Q: What chemical problem does this site on bacterial cytidine deaminase pose?

A: Two helices and a strand present hydrophobic side chains mixed with acidic and basic ones. A binder has to cover the nonpolar patches without leaving nearby charges stranded. All structures and binding outcomes here are computed, not measured.

Q: The target's sequence is MEKRARHQLDDEAVAMLDAARVAADFAYAPFSGFSVGAAARTSTGELLTGCNVENSSYGLTICAERVAVFRAIAMGARSIAAIAIFTRTSEPSTPCGACRQVLAEFAGDDLPVYLGCDTDEVLVTTLGALLPRAFRLGHEA
The starting 74-residue minibinder is RKYDFNKKFMNFFFSKGGKSFMLEVYKKKDDDGNIIYTLMVLRPKKRPITETAKNEDEAEKLIDKYIEFAKKYV

Here is the predicted structure of the unmutated complex.
Amino acid sequence: MEKRARHQLDDEAVAMLDAARVAADFAYAPFSGFSVGAAARTSTGELLTGCNVENSSYGLTICAERVAVFRAIAMGARSIAAIAIFTRTSEPSTPCGACRQVLAEFAGDDLPVYLGCDTDEVLVTTLGALLPRAFRLGHEA
Amino acid sequence: RKYDFNKKFMNFFFSKGGKSFMLEVYKKKDDDGNIIYTLMVLRPKKRPITETAKNEDEAEKLIDKYIEFAKKYV
Repeated sequence: MEKRARHQLDDEAVAMLDAARVAADFAYAPFSGFSVGAAARTSTGELLTGCNVENSSYGLTICAERVAVFRAIAMGARSIAAIAIFTRTSEPSTPCGACRQVLAEFAGDDLPVYLGCDTDEVLVTTLGALLPRAFRLGHEA
Repeated sequence: RKYDFNKKFMNFFFSKGGKSFMLEVYKKKDDDGNIIYTLMVLRPKKRPITETAKNEDEAEKLIDKYIEFAKKYV
């Protein structure tokens, strides 16, 4: 993972992080107070956002990146070309293992992942770095 | 055209001073098969505003209206 300042990113990455930042303000996180937003770009250029939705039964909580990806799929996409995740914290957070596996269903190891927070610090990585040798059942797309 | 109405979906994001605003624009067909545009104006903890435009001219005016609204809101 590479630490970068926001001004070192290209315009598209900044736009994705800004969309994720806006989405975080819609979060339903009454139990943790941990607000997360995500923006997923499809292979045809659409940018779909999501926010985390907590549940009293924590196993039913849905993370922001899954919400964004599932919205993209519901709109007809079958792959994700990039993802940004924004957390309302003092340093960026990485996605949980379940969310990494969900991303692996719809993207390859080279998927760009941008992780932002309330500071200018951004972590830049790929899905392959976050989830080496991901489990995949293989199928024709 | 100022906006790419060939897309099925467009969105716009605004934030400043702890306030956030999202505008989503969906290209749809009505019951008669005519192309229409639905705008969703979203603000945290506020009831969504929904607008319908019957053509690109109306949609462009509504998008411009809500972009200006967003700039004043945030």
Every substitution is in the binder. What does p.Arg43Trp/p.Pro44Val do?

A: In a binder loop, Arg43 grazes target Phe26, while Pro44 rests on target Asp25 and Phe26. The mutant is predicted to bind far worse. No reliable complex emerges, so the cause is uncertain, though losing proline's rigid ring may loosen the loop.

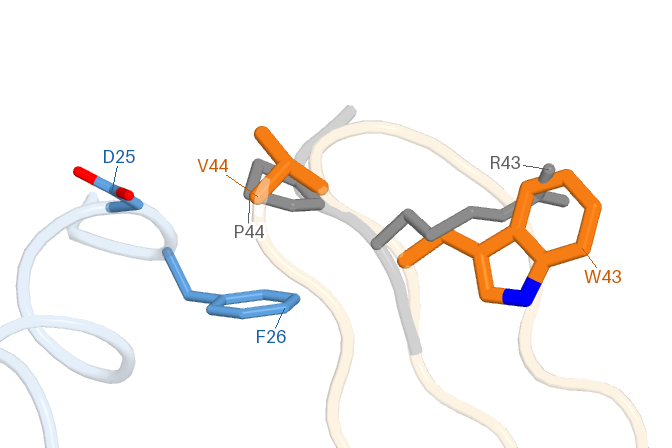
The substitutions p.Arg43Trp/p.Pro44Val beside target Asp25 and Phe26, with old side chains gray, new ones orange and target residues blue. Dashes in these pictures mark polar contacts in a single prediction; the description keeps to bonds found in a majority of the models.

Q: And p.Phe9Val/p.Phe13Val, on the first strand?

A: Phe9 lies against target Leu48 and Met75, and Phe13 against target Ala19, Val22 and Thr49. The pair is predicted to improve binding and becomes the reference. Val9 meets target Glu46 and Leu48, and Val13 meets target Asp18, Ala19 and Val22. Binder Lys7 and Lys8 gain hydrogen bonds to target Gly45 and Glu46, although binder Asn11 loses its own to target Leu47. Smaller, strand-favoring side chains may let the binder settle differently.

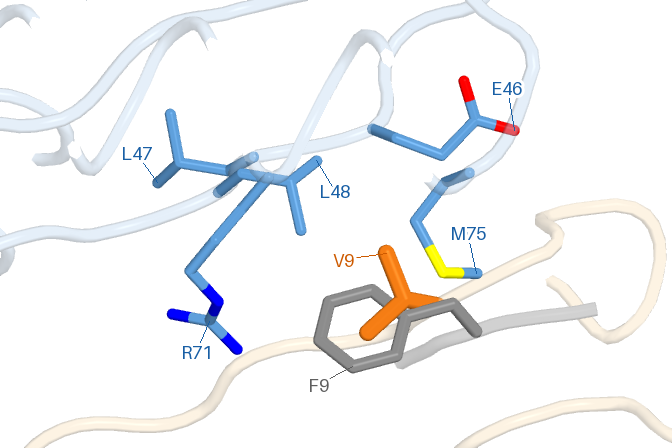
The substitution p.Phe9Val near target Glu46, Leu48 and Met75.

Q: How does p.Lys8Leu/p.Met22Lys fare?

A: Lys8 hydrogen-bonds to target Glu46 and the backbone of target Met75. Met22, on the second strand, nestles among target Val22, Ala23, Phe26 and Thr49. This mutant is markedly inferior by the score and has no dependable placement. Burying a charge in that largely nonpolar patch is plausibly costly, but Leu8 may contribute.

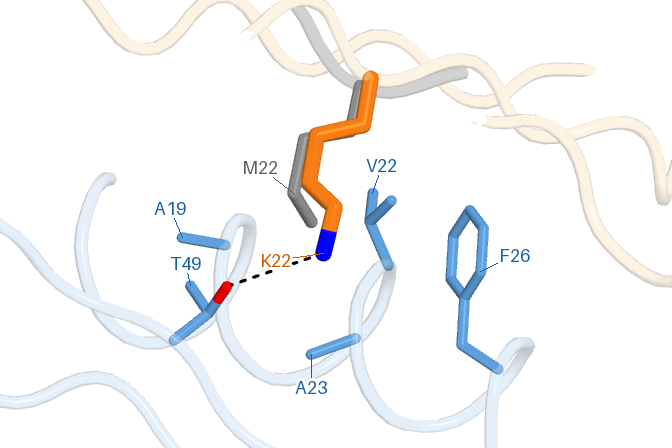
The substitution p.Met22Lys among target Val22, Ala23, Phe26 and Thr49.

Q: What about p.Lys8Arg/p.Asn11Leu/p.Ala70Gly?

A: Lys8 makes the bonds just described, Asn11 only brushes target Leu47 and Thr49, and Ala70, in the binder's helix, has no lasting contact. The combination is computed to be favorable and is carried forward. Arg8 keeps both bonds and leans on target Met75, while Leu11 packs against target Leu47. That hydrophobic pairing may outweigh the lost bond from binder Lys7 and the lost packing of binder Tyr26, though no substitution is isolated.

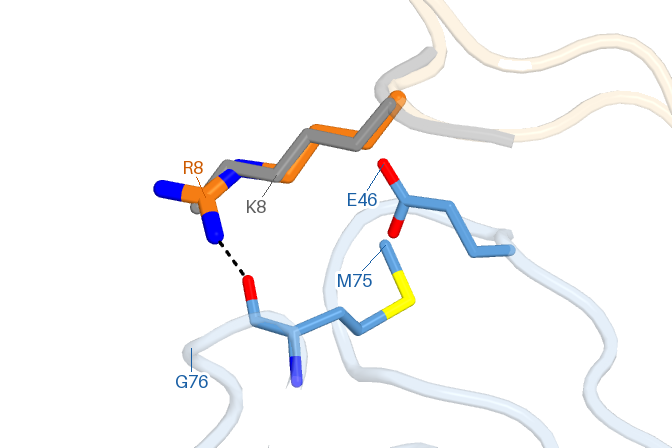
The substitution p.Lys8Arg beside target Glu46, Met75 and Gly76.

Q: What happens with p.Lys7Leu/p.Lys72Glu?

A: Loop residue Lys7 now scarcely reaches target Gly45 and Glu46, and helical Lys72 has no steady partner. The mutant is superior by the score and takes over as the reference. Leu7 lies against both target residues, and binder Tyr26 regains target Met75. Leucine probably covers this strand edge better, although Glu72, still without contacts, could act indirectly.

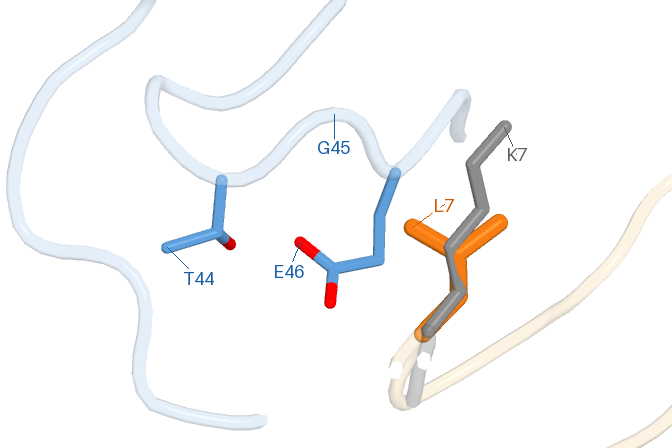
The substitution p.Lys7Leu beside target Thr44, Gly45 and Glu46.

Q: And p.Leu11Gln/p.Val13Phe/p.Ser15Thr?

A: Leu11 touches target Leu47, Val13 covers target Asp18, Ala19 and Val22, and Ser15 hydrogen-bonds to target Arg21. Together the changes are predicted to impair binding severely. Gln11 bonds to target Thr49 instead, Phe13 has the same partners as valine, and Thr15 trades the arginine for target Val22. Lost packing, a lost hydrogen bond and added bulk could each matter.

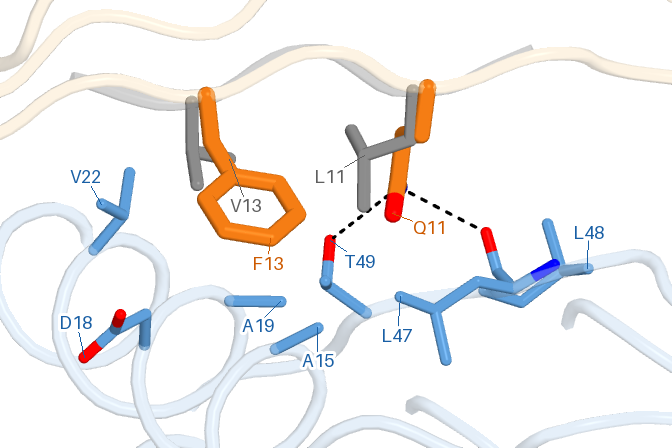
The substitutions p.Leu11Gln/p.Val13Phe near target Ala19, Val22, Leu47 and Thr49.

Q: What is the effect of p.Arg8Lys/p.Arg43Val?

A: Arg8 lies against target Glu46 and bonds to it through the binder's backbone, while Arg43 skims target Phe26. The mutant is predicted to be neutral, so the reference stands. Lys8 keeps those contacts and bonds to the backbone of target Met75, and Val43 remains peripheral. Either long, basic side chain seems to serve at position 8.

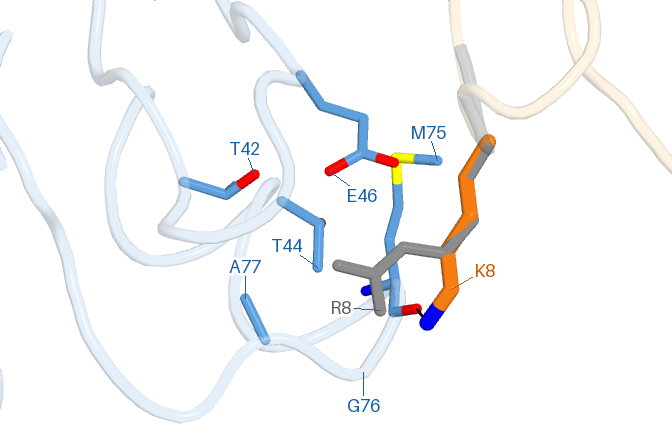
The substitution p.Arg8Lys near target Glu46, Met75 and Gly76.

Q: How about p.Leu7Tyr/p.Ser20Thr?

A: Leu7 covers target Gly45 and Glu46, and Ser20, on the second strand, hydrogen-bonds to target Asp25. The pair is computed to be strongly unfavorable. Both new residues keep these contacts, and Thr20 adds target Val22, while binder Val13 loses target Asp18. The contacts do not explain so large a drop.

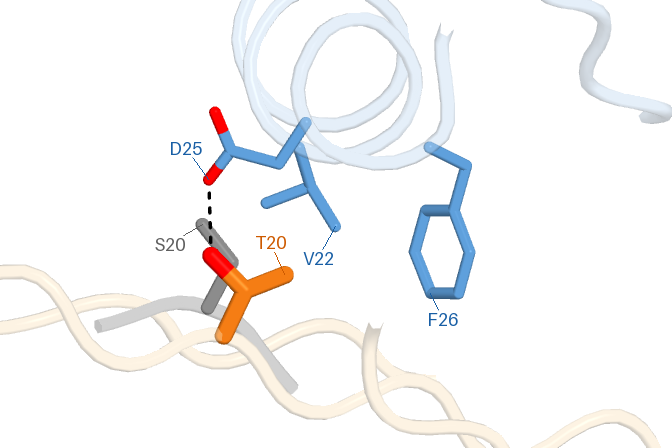
The substitution p.Ser20Thr beside target Val22, Asp25 and Phe26.

Q: And p.Arg8Lys/p.Arg43Ile/p.Thr52Ile?

A: Arg8 engages target Glu46, Arg43 hardly meets target Phe26, and Thr52, on the fourth strand, makes no stable contact. The mutant is about level by the score and is not adopted. Lys8 again bonds to the backbone of target Met75, while neither isoleucine gains a partner, which probably explains why they are tolerated.

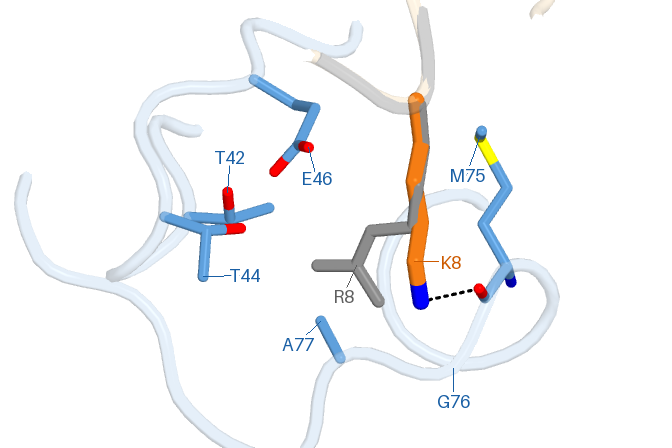
The substitution p.Arg8Lys with target Thr44, Glu46 and Met75.

Q: What does p.Val13Trp/p.Met22Tyr give?

A: Val13 and Met22 both touch target Val22, the former beside target Ala19 and the latter beside target Phe26. The mutant is predicted to bind much worse. Trp13 extends to target Ala15 and Leu47, and Tyr22 adds hydrogen bonds to the backbone of target Ala19 and Ala23. Despite the extra contacts, the rings may be too bulky against this helix.

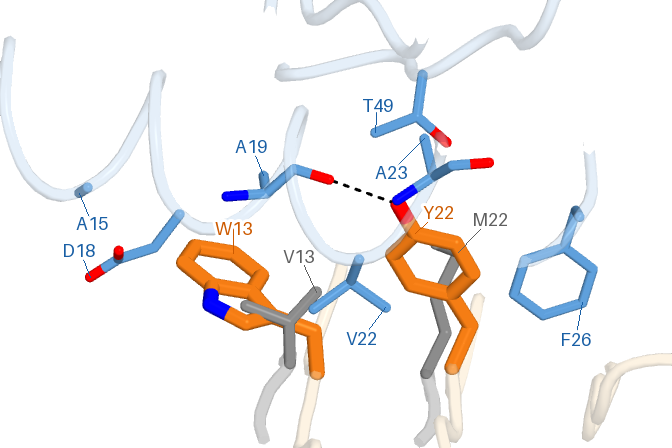
The substitutions p.Val13Trp/p.Met22Tyr against target Ala19, Val22, Ala23 and Phe26.

Q: And p.Leu7Ile/p.Glu24Lys?

A: Leu7 sits on target Gly45 and Glu46, and Glu24, on the second strand, forms a salt bridge with target Arg71. The changes are predicted to be highly deleterious. Ile7 keeps only target Glu46. Lys24 bonds to target Thr49 but brings a positive charge close to target Arg71, which also loses its hydrogen bond with binder Tyr26. Repulsion is the likeliest cause, though it is not tested alone.

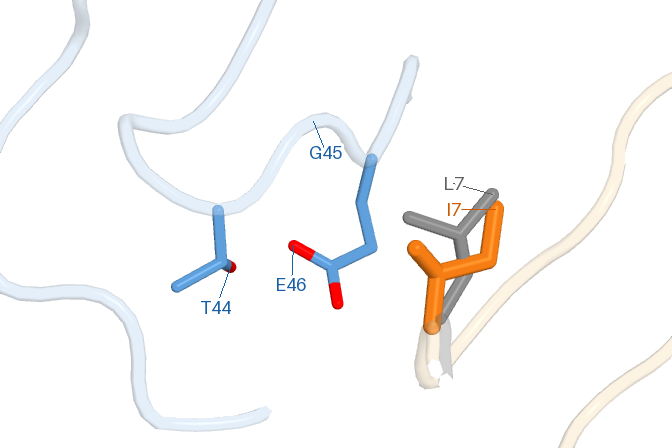
The substitution p.Leu7Ile beside target Thr44, Gly45 and Glu46.

Q: What follows from p.Ser15Ile/p.Leu42Val?

A: Ser15 hydrogen-bonds to target Arg21, and Leu42, on the third strand, rests on target Phe26. The mutant is far inferior by the score. Ile15 contacts target Arg21 and Val22 but has no hydroxyl to bond with, and the shorter Val42 still reaches the ring. The missing hydrogen bond may be responsible, perhaps along with thinner packing.

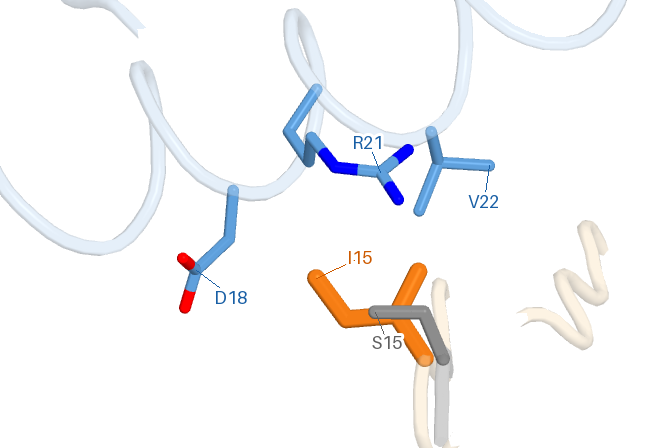
The substitution p.Ser15Ile near target Asp18, Arg21 and Val22.

Q: How does p.Arg8Leu/p.Val13Tyr/p.Ser15Glu compare?

A: The outgoing residues engage target Glu46, the patch around target Ala19, and target Arg21, respectively. The trio is predicted to impair binding greatly. Yet Leu8 keeps the contacts with target Glu46, Tyr13 adds a bond to the backbone of target Ala15, and Glu15 forms a salt bridge with target Arg21. These contacts offer no explanation, although ring bulk at position 13 or lost charge at 8 would fit earlier mutants.

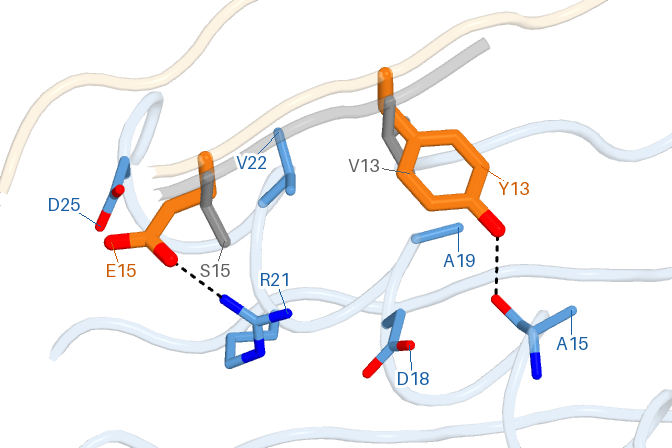
The substitutions p.Val13Tyr/p.Ser15Glu near target Ala15, Ala19, Arg21 and Val22.

Q: And p.Leu11Met/p.Phe14Val?

A: Leu11 packs against target Leu47, while Phe14 just grazes target Val22. The mutant is computed to be very unfavorable. Met11 additionally reaches target Ala19, and Val14 has no steady partner. Binder Ser15 and Ser20 lose their hydrogen bonds to target Arg21 and Asp25, suggesting that the sheet shifts along the target helix.

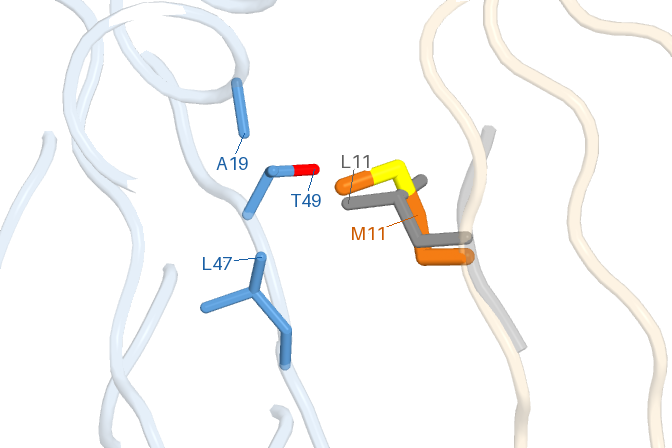
The substitution p.Leu11Met near target Ala19, Leu47 and Thr49.

Q: What about p.Arg8Ile/p.Ser20Leu?

A: Arg8 and Ser20 hydrogen-bond to target Glu46 and Asp25, respectively, the former through its backbone. The pair is predicted to be severely deleterious. No trustworthy arrangement is found, so new contacts are unknown. Placing purely hydrocarbon side chains beside carboxylates may be the trouble.

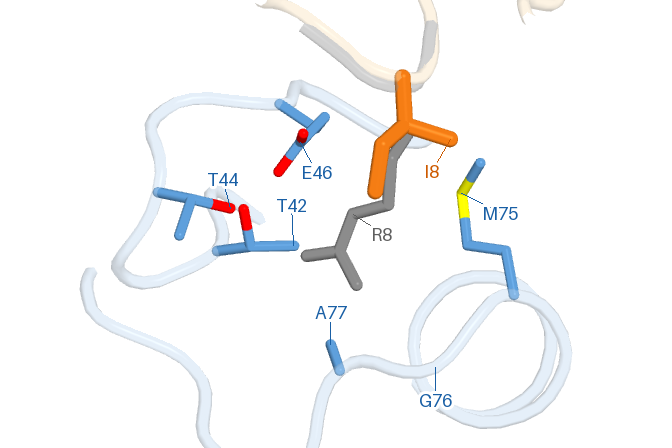
The substitution p.Arg8Ile, laid onto the reference's pose, near target Glu46 and Met75.

Q: And p.Met22Val/p.Tyr26Gln?

A: Met22 spans target Val22, Ala23, Phe26 and Thr49, while Tyr26 hydrogen-bonds to target Arg71 and lies on target Met75. The mutant is predicted to bind far worse. Binder Val22 retains only target Phe26, and Gln26 scarcely reaches target Arg71. Both side chains appear too short for the spaces they inherit.

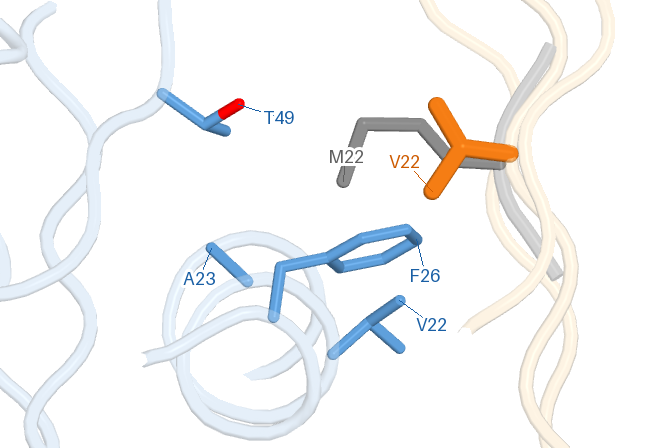
The substitution p.Met22Val beside target Val22, Ala23, Phe26 and Thr49.

Q: Which design is best overall?

A: It is the reference carrying p.Lys7Leu/p.Lys8Arg/p.Phe9Val/p.Asn11Leu/p.Phe13Val/p.Ala70Gly/p.Lys72Glu. It is predicted to bind far better than the start, with a confidently modelled interface.
Its sequence is RKYDFNLRVMLFVFSKGGKSFMLEVYKKKDDDGNIIYTLMVLRPKKRPITETAKNEDEAEKLIDKYIEFGKEYV

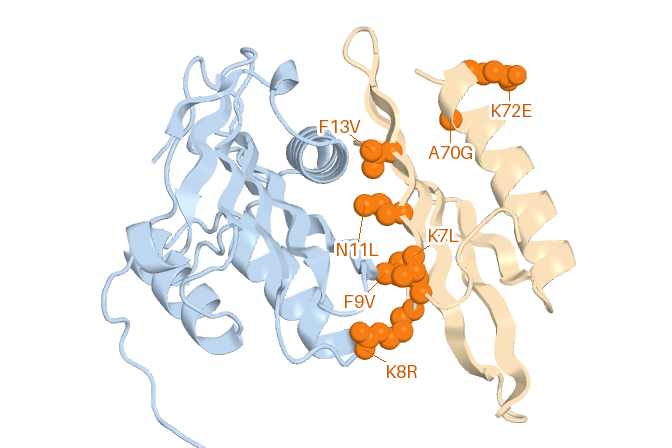
The whole final complex, with the target pale blue, the binder pale orange and side chains that differ from the start as orange spheres.

Q: What does this target want from a binder?

A: The predictions favor modest aliphatic side chains in and before the binder's first strand: Leu7, Val9 and Leu11 along target Gly45 to Leu48, and Val13 against target Ala19 and Val22. Position 8 suits arginine or lysine beside target Glu46. Flexible Met22 fills the patch by target Phe26, a ring that binder Leu42 and Pro44 also cover.

The favored polar contacts pair binder Ser15 with target Arg21, binder Ser20 with target Asp25, and binder Glu24 and Tyr26 with target Arg71.

Substitutions always come in groups here, so individual blame is inferred. With that caution, the predictions argue against aromatic rings at binder position 13, charged, bulky or short residues at 22, a positive charge at 24, and hydrophobic replacements at 8, 15 or 20. Extra contacts alone do not ensure better predicted binding.